# Fitting an antibody to a sulfur carrier protein

The surface this antibody covers is a patch of beta strands bearing exposed hydrophobic side chains, bordered by charged residues and the loop at the protein's C-terminal end. It belongs to the molybdopterin synthase sulfur carrier subunit of an unclassified Phenylobacterium. All structures and binding effects here are computational predictions, with nothing measured.

Target: MTTTACAPPRPAGLPSAALHVLFFGKVADQFGRSLHLVIPPQGCPLSAVKSALADLVDGGAQALSASGVRAAVAQELVLDDTAWVRPGQEVAFFSAFSGG

Starting antibody Fv: VH: EVQLQQSGPELVQPGASVKISCKTSGYAIDEHATHWVKQSHGKSLEWIGGILDRIKLISYKQSFKDKATLTVDKSSSTAYMELNSLTSEDSAVYYCATESLAYWGQGTLVTVSA VL: DILLTQSPAILSVSPGERVSFSCRASQSVKDELHWFQQRINGSPRLLIEYATTLESGIPSRFSGSGSGTDFTLTINSVESEDIADYYCQQSYQVPYTFGSGTKLEIK

Here is the predicted structure of the unmutated complex.
Amino acid sequence: MTTTACAPPRPAGLPSAALHVLFFGKVADQFGRSLHLVIPPQGCPLSAVKSALADLVDGGAQALSASGVRAAVAQELVLDDTAWVRPGQEVAFFSAFSGG
Amino acid sequence: EVQLQQSGPELVQPGASVKISCKTSGYAIDEHATHWVKQSHGKSLEWIGGILDRIKLISYKQSFKDKATLTVDKSSSTAYMELNSLTSEDSAVYYCATESLAYWGQGTLVTVSA
Amino acid sequence: DILLTQSPAILSVSPGERVSFSCRASQSVKDELHWFQQRINGSPRLLIEYATTLESGIPSRFSGSGSGTDFTLTINSVESEDIADYYCQQSYQVPYTFGSGTKLEIK
């Protein structure tokens, strides 16, 4: 699996290889407060997570790329989208300064 | 409405510790970052650090990593900053603020006796 | 750390005049530059976020411009209530930093 390794949860329930994704501030207006993604057991890069999220809602890509939006993986700020994400971790998207 | 209310002024001796509280209302404290800022007399504002408690993300300016400890108590909707090993250089007004820095507490004056 | 240099340190103007505050960053902060007012004995008050966006409740005589390294806060027609210190602050990179401030005096 290369570019489509991450996927939204299946309607029937939470898969065993799920990633918990949290949204704070203005990003949450687009995505709600949280969701789960199905990811490969070996993990995937954050860029794949962001691509999967962008496909879920209108304006998702714009919300995730907006100025000031930051990500954390497993309680650590990430420097870029190559950060590796594994099942059982939390990924958070938040903004230090979001407009009203 | 969003409000941040800080604990009152502190007069302390060198070497002591102080714990400043920042009681919040109008939002879920663990769902939003809380920032702490120092302002020494006659000087500019200095960011100390921030805490987003829901994901246990705590970030400090390097010079404060061994000086300050940030925590949140969700049940009382209160953020805390503890400053240890106080010296006269720590005498300042300390503010808490929301993640957007749009709302600030009233400030807490800490005076370390010479 | 990103250094924010504010100039001048003091601006002294007459009521009704247009005044501009300069903030220069030691490296690009893109649009993640914010402006604050602090009146004597008061807490900082957010005026402008993301270089140009006026915060809710701030009078329209305040505006911000710039991007990258050069930023300007402008008061269109200064009023006596605008007597305060003004700070820029960047959120592009941790640690977040503030400028040294510009004091506005009214003649």

Antibody residues carry H: or L: for the heavy or light chain and are numbered sequentially along each; target residues have no prefix. CDR-H2 lies across F24 and F94, while CDR-H3 and the light chain surround F97. Each mutant is built on the current lead, initially the starting design, and its substitutions are kept only if it comes out ahead.

## The F97 loop and neighboring strands

Here's what H:S100G/L:Y96F does to predicted affinity: it leaves it about unchanged. H:S100 only grazes A96 and F97, and glycine adds a faint touch on S98. L:96 brushes A96 with or without its hydroxyl, so neither lost hydroxyl seems important. L:V94 picks up L77, to no evident benefit.

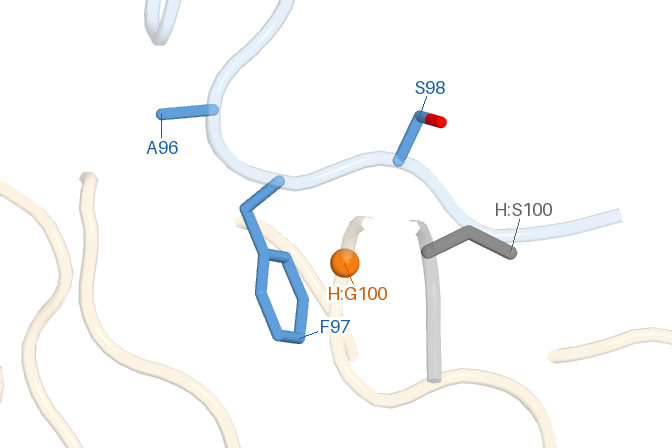
H:S100G beside A96, F97 and S98, with the old side chain in gray, the new in orange and target residues in blue. Each close-up shows one of several predicted models, with close polar atoms joined by dashes; only those that persist from model to model count as bonds in the text.

With H:L52V/L:Y92P, predicted binding is far down on the current lead. H:L52 rests against F24 and F94, and the L:Y92 backbone hydrogen-bonds to R70. The mutant cannot be placed reliably. Valine may be too short for the phenylalanines, although proline could also strain CDR-L3.

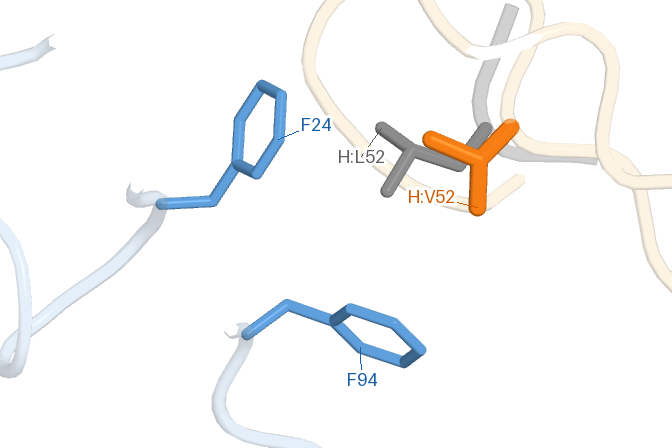
H:L52V with F24 and F94.

H:R54L/L:S91D is probably a far worse binder, by the prediction. In the lead, H:R54 lies along L22 and F24 and forms a salt bridge with E90, while L:S91 touches F97 and bonds to R70 through its backbone. No dependable pose emerges. Losing the charge pair and putting a carboxylate against an aromatic ring could each be costly.

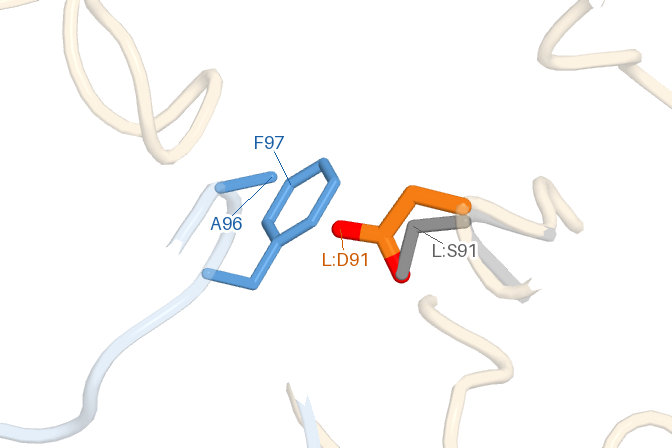
L:S91D near A96 and F97, overlaid on the earlier design's pose.

It seems from the model that H:S100G/H:L101F binds about as strongly as the current lead. Glycine again skims the loop, and phenylalanine takes over leucine's contact with F97. L:Q89 loses its hold on F97, so the larger ring may simply trade one contact for another.

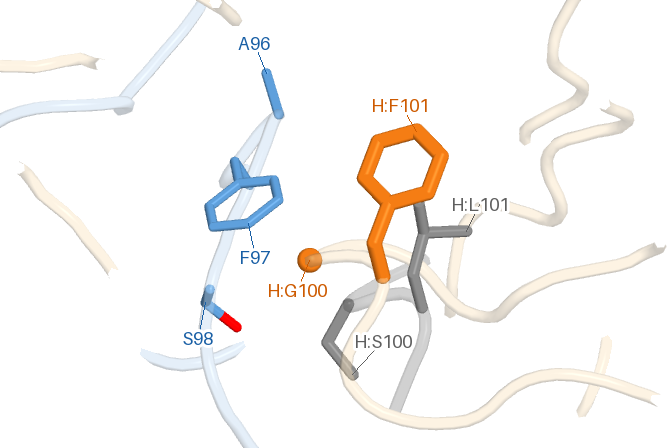
H:S100G/H:L101F with A96, F97 and S98.

With H:L52Y/H:L57F, predicted binding suffers badly. Both CDR-H2 leucines press on F94, and H:L52 also meets F24. The mutant's position is uncertain, but two larger rings may crowd this patch, or the tyrosine hydroxyl may lack a partner.

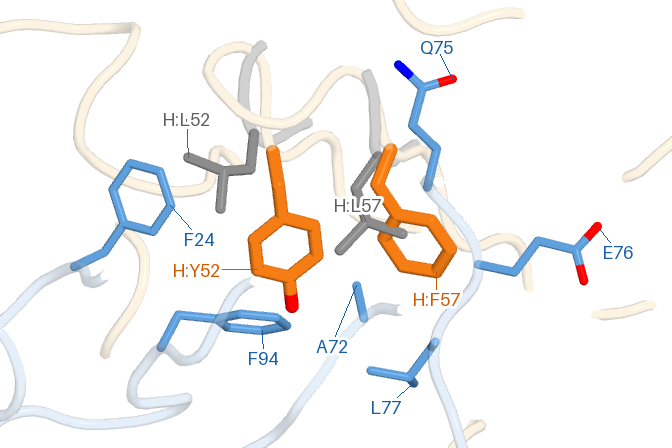
H:L52Y/H:L57F with F24, L77, F94 and nearby residues.

## Polar residues around R70 and F97

L:E49A/L:S91Q sharply lowers predicted affinity. The framework residue L:E49 barely reaches S98 and G99, whereas L:S91 sits directly against F97. The model finds no convincing complex. Both replacements for L:S91 are larger than serine, which suggests limited room, though neither comes alone.

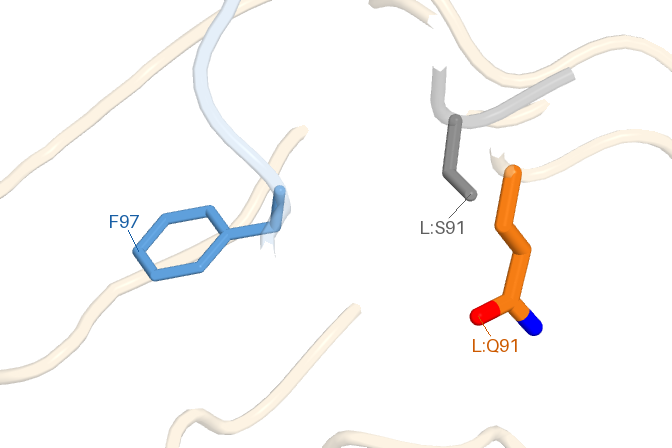
L:S91Q beside F97.

For H:E99K/L:E32I, computed binding is far below the current lead's. H:E99 lightly touches G25 and S95 through F97, and L:E32 forms a salt bridge with R70. The mutant has no trustworthy pose. Isoleucine cannot pair with arginine, and the charge reversal in CDR-H3 may add to the cost.

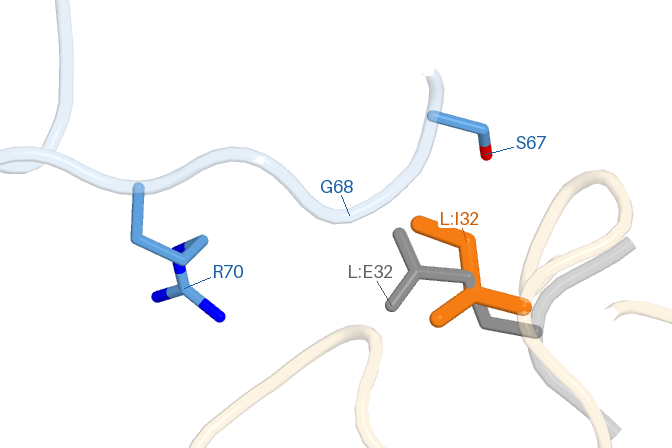
L:E32I with S67, G68 and R70.

H:S100G/L:Y92M is probably a neutral change in the model. Glycine now grazes only F97. Methionine keeps a faint contact with R70 in place of the backbone hydrogen bond, and L:Y50 loses its bond to the F97 backbone. Both bonds appear dispensable here.

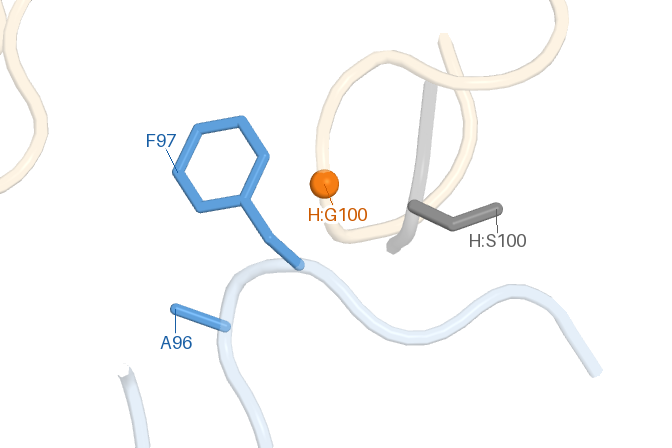
H:S100G with A96 and F97.

## CDR-H2 and its flanking contacts

The H:I55N/L:Y92H mutant is predicted to bind less strongly than the current lead. H:I55 covers F24 and A92, but asparagine keeps only F24; histidine preserves the backbone bond to R70. H:R54 gains a bond to the F23 backbone yet approaches the like-charged R33, H:K56 leaves Q75, and F97 trades L:H34 for H:H35. A polar amide probably suits this greasy spot less well than isoleucine.

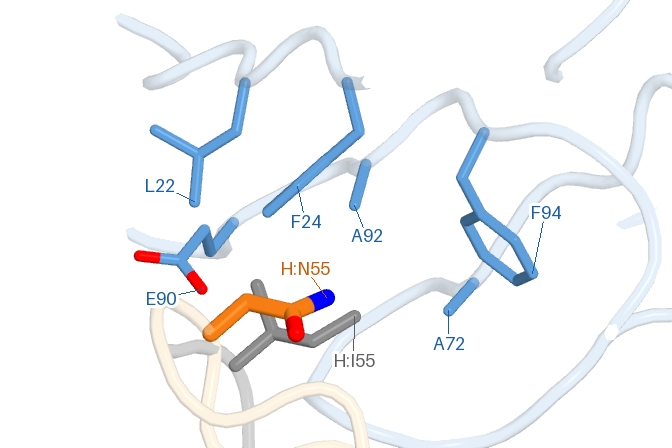
H:I55N with F24, A92, F94 and nearby residues.

As for H:E31A/H:L57F, modelled binding falls steeply. Alanine removes the charge that pairs H:E31 in CDR-H1 with R33, and phenylalanine replaces the leucine against F94. No pose is credible. H:L57F now features in two large drops, but its partners could explain both.

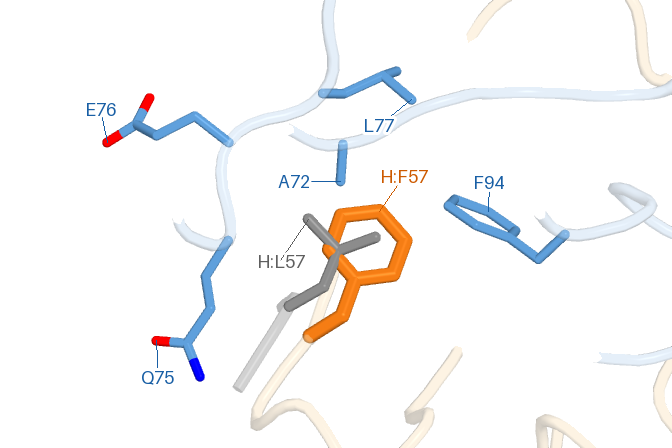
H:L57F with Q75, L77, F94 and nearby residues.

H:I55H/L:E32A greatly reduces predicted affinity. It puts a polar ring where isoleucine covers F24 and A92, and removes a partner of R70. The new contacts cannot be read with confidence, but both substitutions echo earlier losses at these positions.

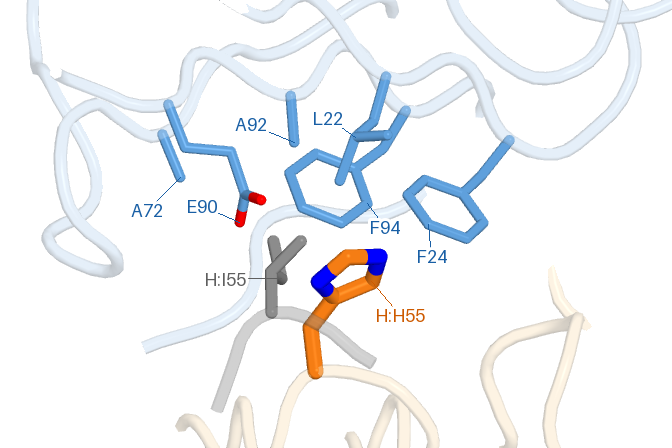
H:I55H with F24, A92, F94 and nearby residues.

With H:L57V/L:Y92I, predicted binding is down on the current lead. The model cannot settle on a pose, leaving the contacts with F94 and R70 in doubt. Valine may fall short of F94, and beta-branched isoleucine may alter the backbone that meets R70.

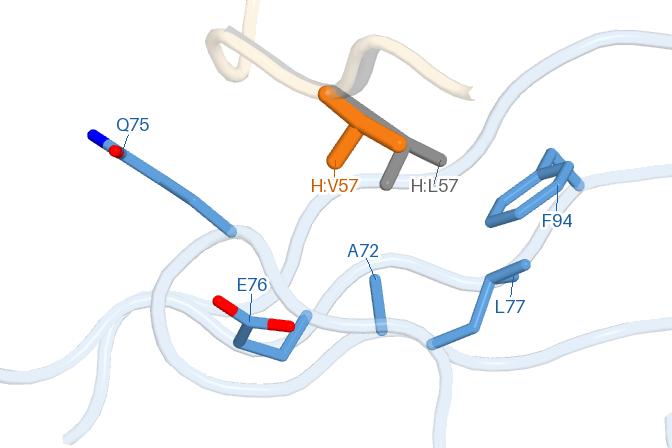
H:L57V near L77 and F94, overlaid on the earlier design's pose.

## From F94 to the target's tail

L:Y50Q/L:Y92Q probably makes little difference to computed binding. L:Y50 in CDR-L2 lies on S67, G68 and F97 and bonds to the F97 backbone; glutamine merely brushes S67. L:92 loses steady contact, the antibody shifts, and the L:E32 salt bridge breaks. F97 leaves H:L101 and L:H34 for H:H35, H:L57 and H:S59. This rearrangement may compensate, though the contacts do not fully explain the tie.

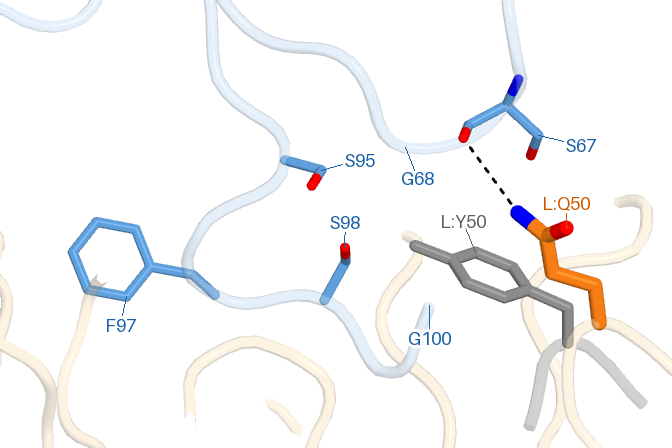
L:Y50Q with S67, G68, F97 and nearby residues.

H:L52F/H:L101Y appears in the model to bind more strongly, and becomes the current lead. The partners stay the same: F24 and F94 for H:52, and F97 for H:101. Aromatic rings may cover these phenylalanines more fully than leucines do, though the credit cannot be divided. The earlier H:L52Y mutant differs in both its hydroxyl and its accompanying substitution.

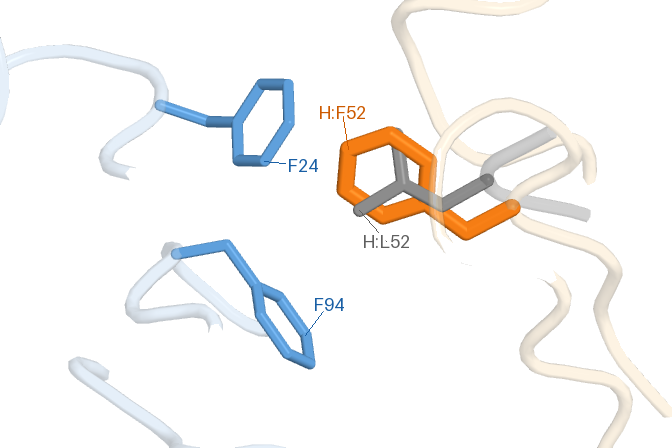
H:L52F with F24 and F94.

With H:A33I/L:Y96A, predicted binding improves, and both substitutions carry forward. H:A33 in CDR-H1 has no steady contact, whereas isoleucine reaches F94 and A96. L:96 gives up only a glancing touch on A96. Isoleucine plausibly fills a hydrophobic gap, perhaps helped by removal of the bulky tyrosine.

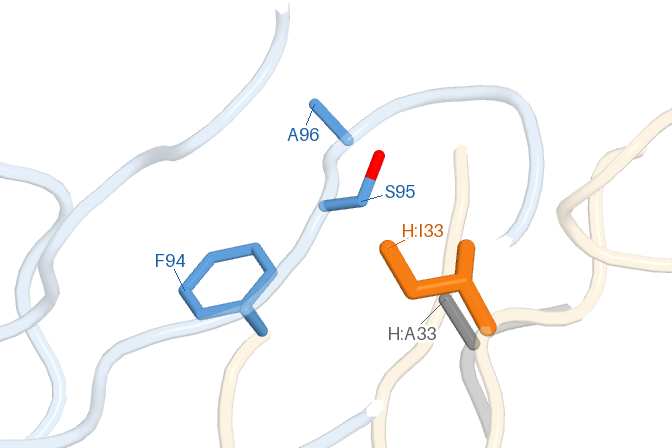
H:A33I with F94, S95 and A96.

H:E99L/H:S100G raises predicted affinity, making this mutant the current lead. H:E99 skims S95 through S98, while leucine grazes S98 and G99. H:S100, by now resting on S98, becomes a glycine lightly touching F97 through G99. The contacts do not explain the gain. Since earlier H:S100G mutants were neutral, shedding a charge with no target partner may be what helps.

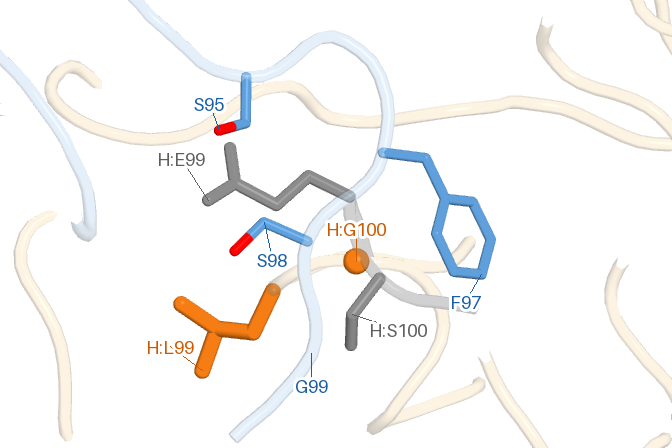
H:E99L/H:S100G with S95, F97, S98 and G99.

## The rim at R33, Q75 and R70

For H:E31L/H:L57E, predicted binding drops far below the current lead's. H:E31 pairs with R33, and H:L57 now lies against E76, L77 and F94. The mutant yields no reliable pose. It likely pays for both a lost salt bridge and an acid placed beside E76 and hydrophobic side chains.

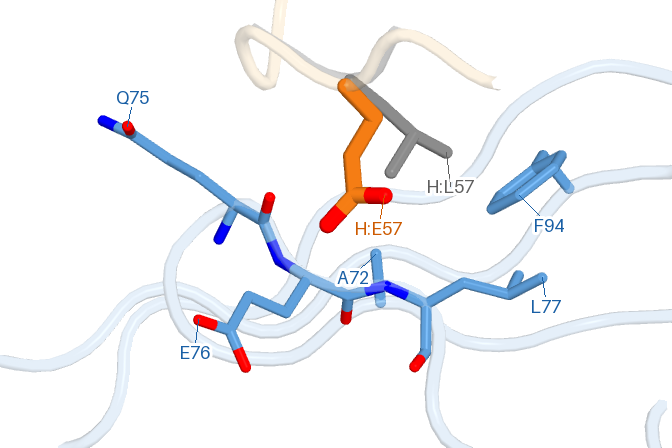
H:L57E near E76, L77 and F94, overlaid on the earlier design's pose.

H:K56T/L:Y92P is probably a worse binder, according to the model. Threonine retains lysine's contact with Q75, and proline retains the backbone bond to R70, so the contacts leave the drop unexplained. Proline evidently can fit here, which casts more suspicion on H:L52V in their earlier pairing.

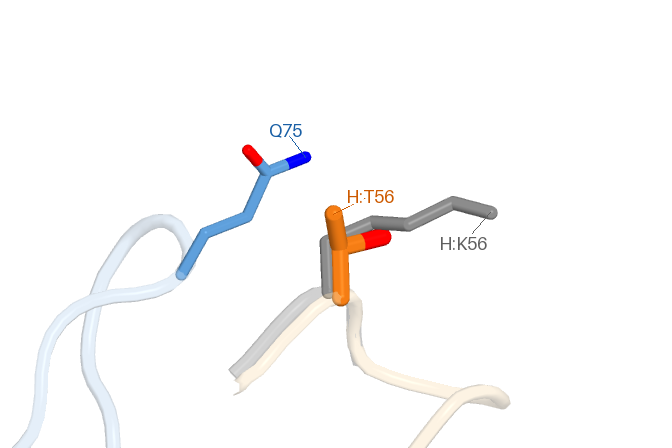
H:K56T beside Q75.

## What this target wants

The best design carries H:A33I/H:L52F/H:E99L/H:S100G/H:L101Y/L:Y96A. It is predicted to bind far better than the start, with a confidently modelled interface.

Final antibody Fv: VH: EVQLQQSGPELVQPGASVKISCKTSGYAIDEHITHWVKQSHGKSLEWIGGIFDRIKLISYKQSFKDKATLTVDKSSSTAYMELNSLTSEDSAVYYCATLGYAYWGQGTLVTVSA VL: DILLTQSPAILSVSPGERVSFSCRASQSVKDELHWFQQRINGSPRLLIEYATTLESGIPSRFSGSGSGTDFTLTINSVESEDIADYYCQQSYQVPATFGSGTKLEIK

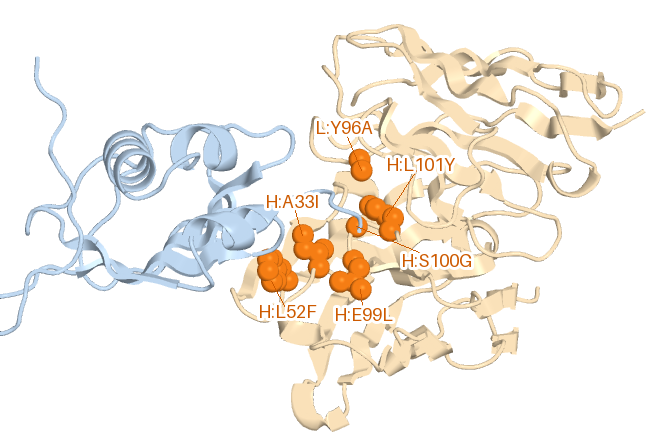
The final complex, with the target in pale blue, the binder in pale orange and side chains that differ from the start as orange spheres.

The predictions favor hydrophobic cover over F24, A92, F94 and A96: phenylalanine at H:52, isoleucine at H:33 and H:55, and leucine at H:57. Around F97, they favor tyrosine at H:101 and a small serine at L:91, with L:H34, L:F36, L:L46, L:E49 and L:Y50 completing the pocket. Leucine at H:99, glycine at H:100 and alanine at L:96 suit its edges.

At the rim, they favor complementary charges: H:E31 for R33, H:R54 for E90 and L:E32 for R70. Every mutant replacing one of these is predicted to bind far worse, although a shifted pose manages without the R70 bridge. L:92, which bonds through its backbone, is more tolerant.

The predictions argue against polar residues at H:55, an acid or a change of size at H:57, larger side chains at L:91, and removal of the rim charges. Because substitutions always come in pairs, each of these preferences remains an inference.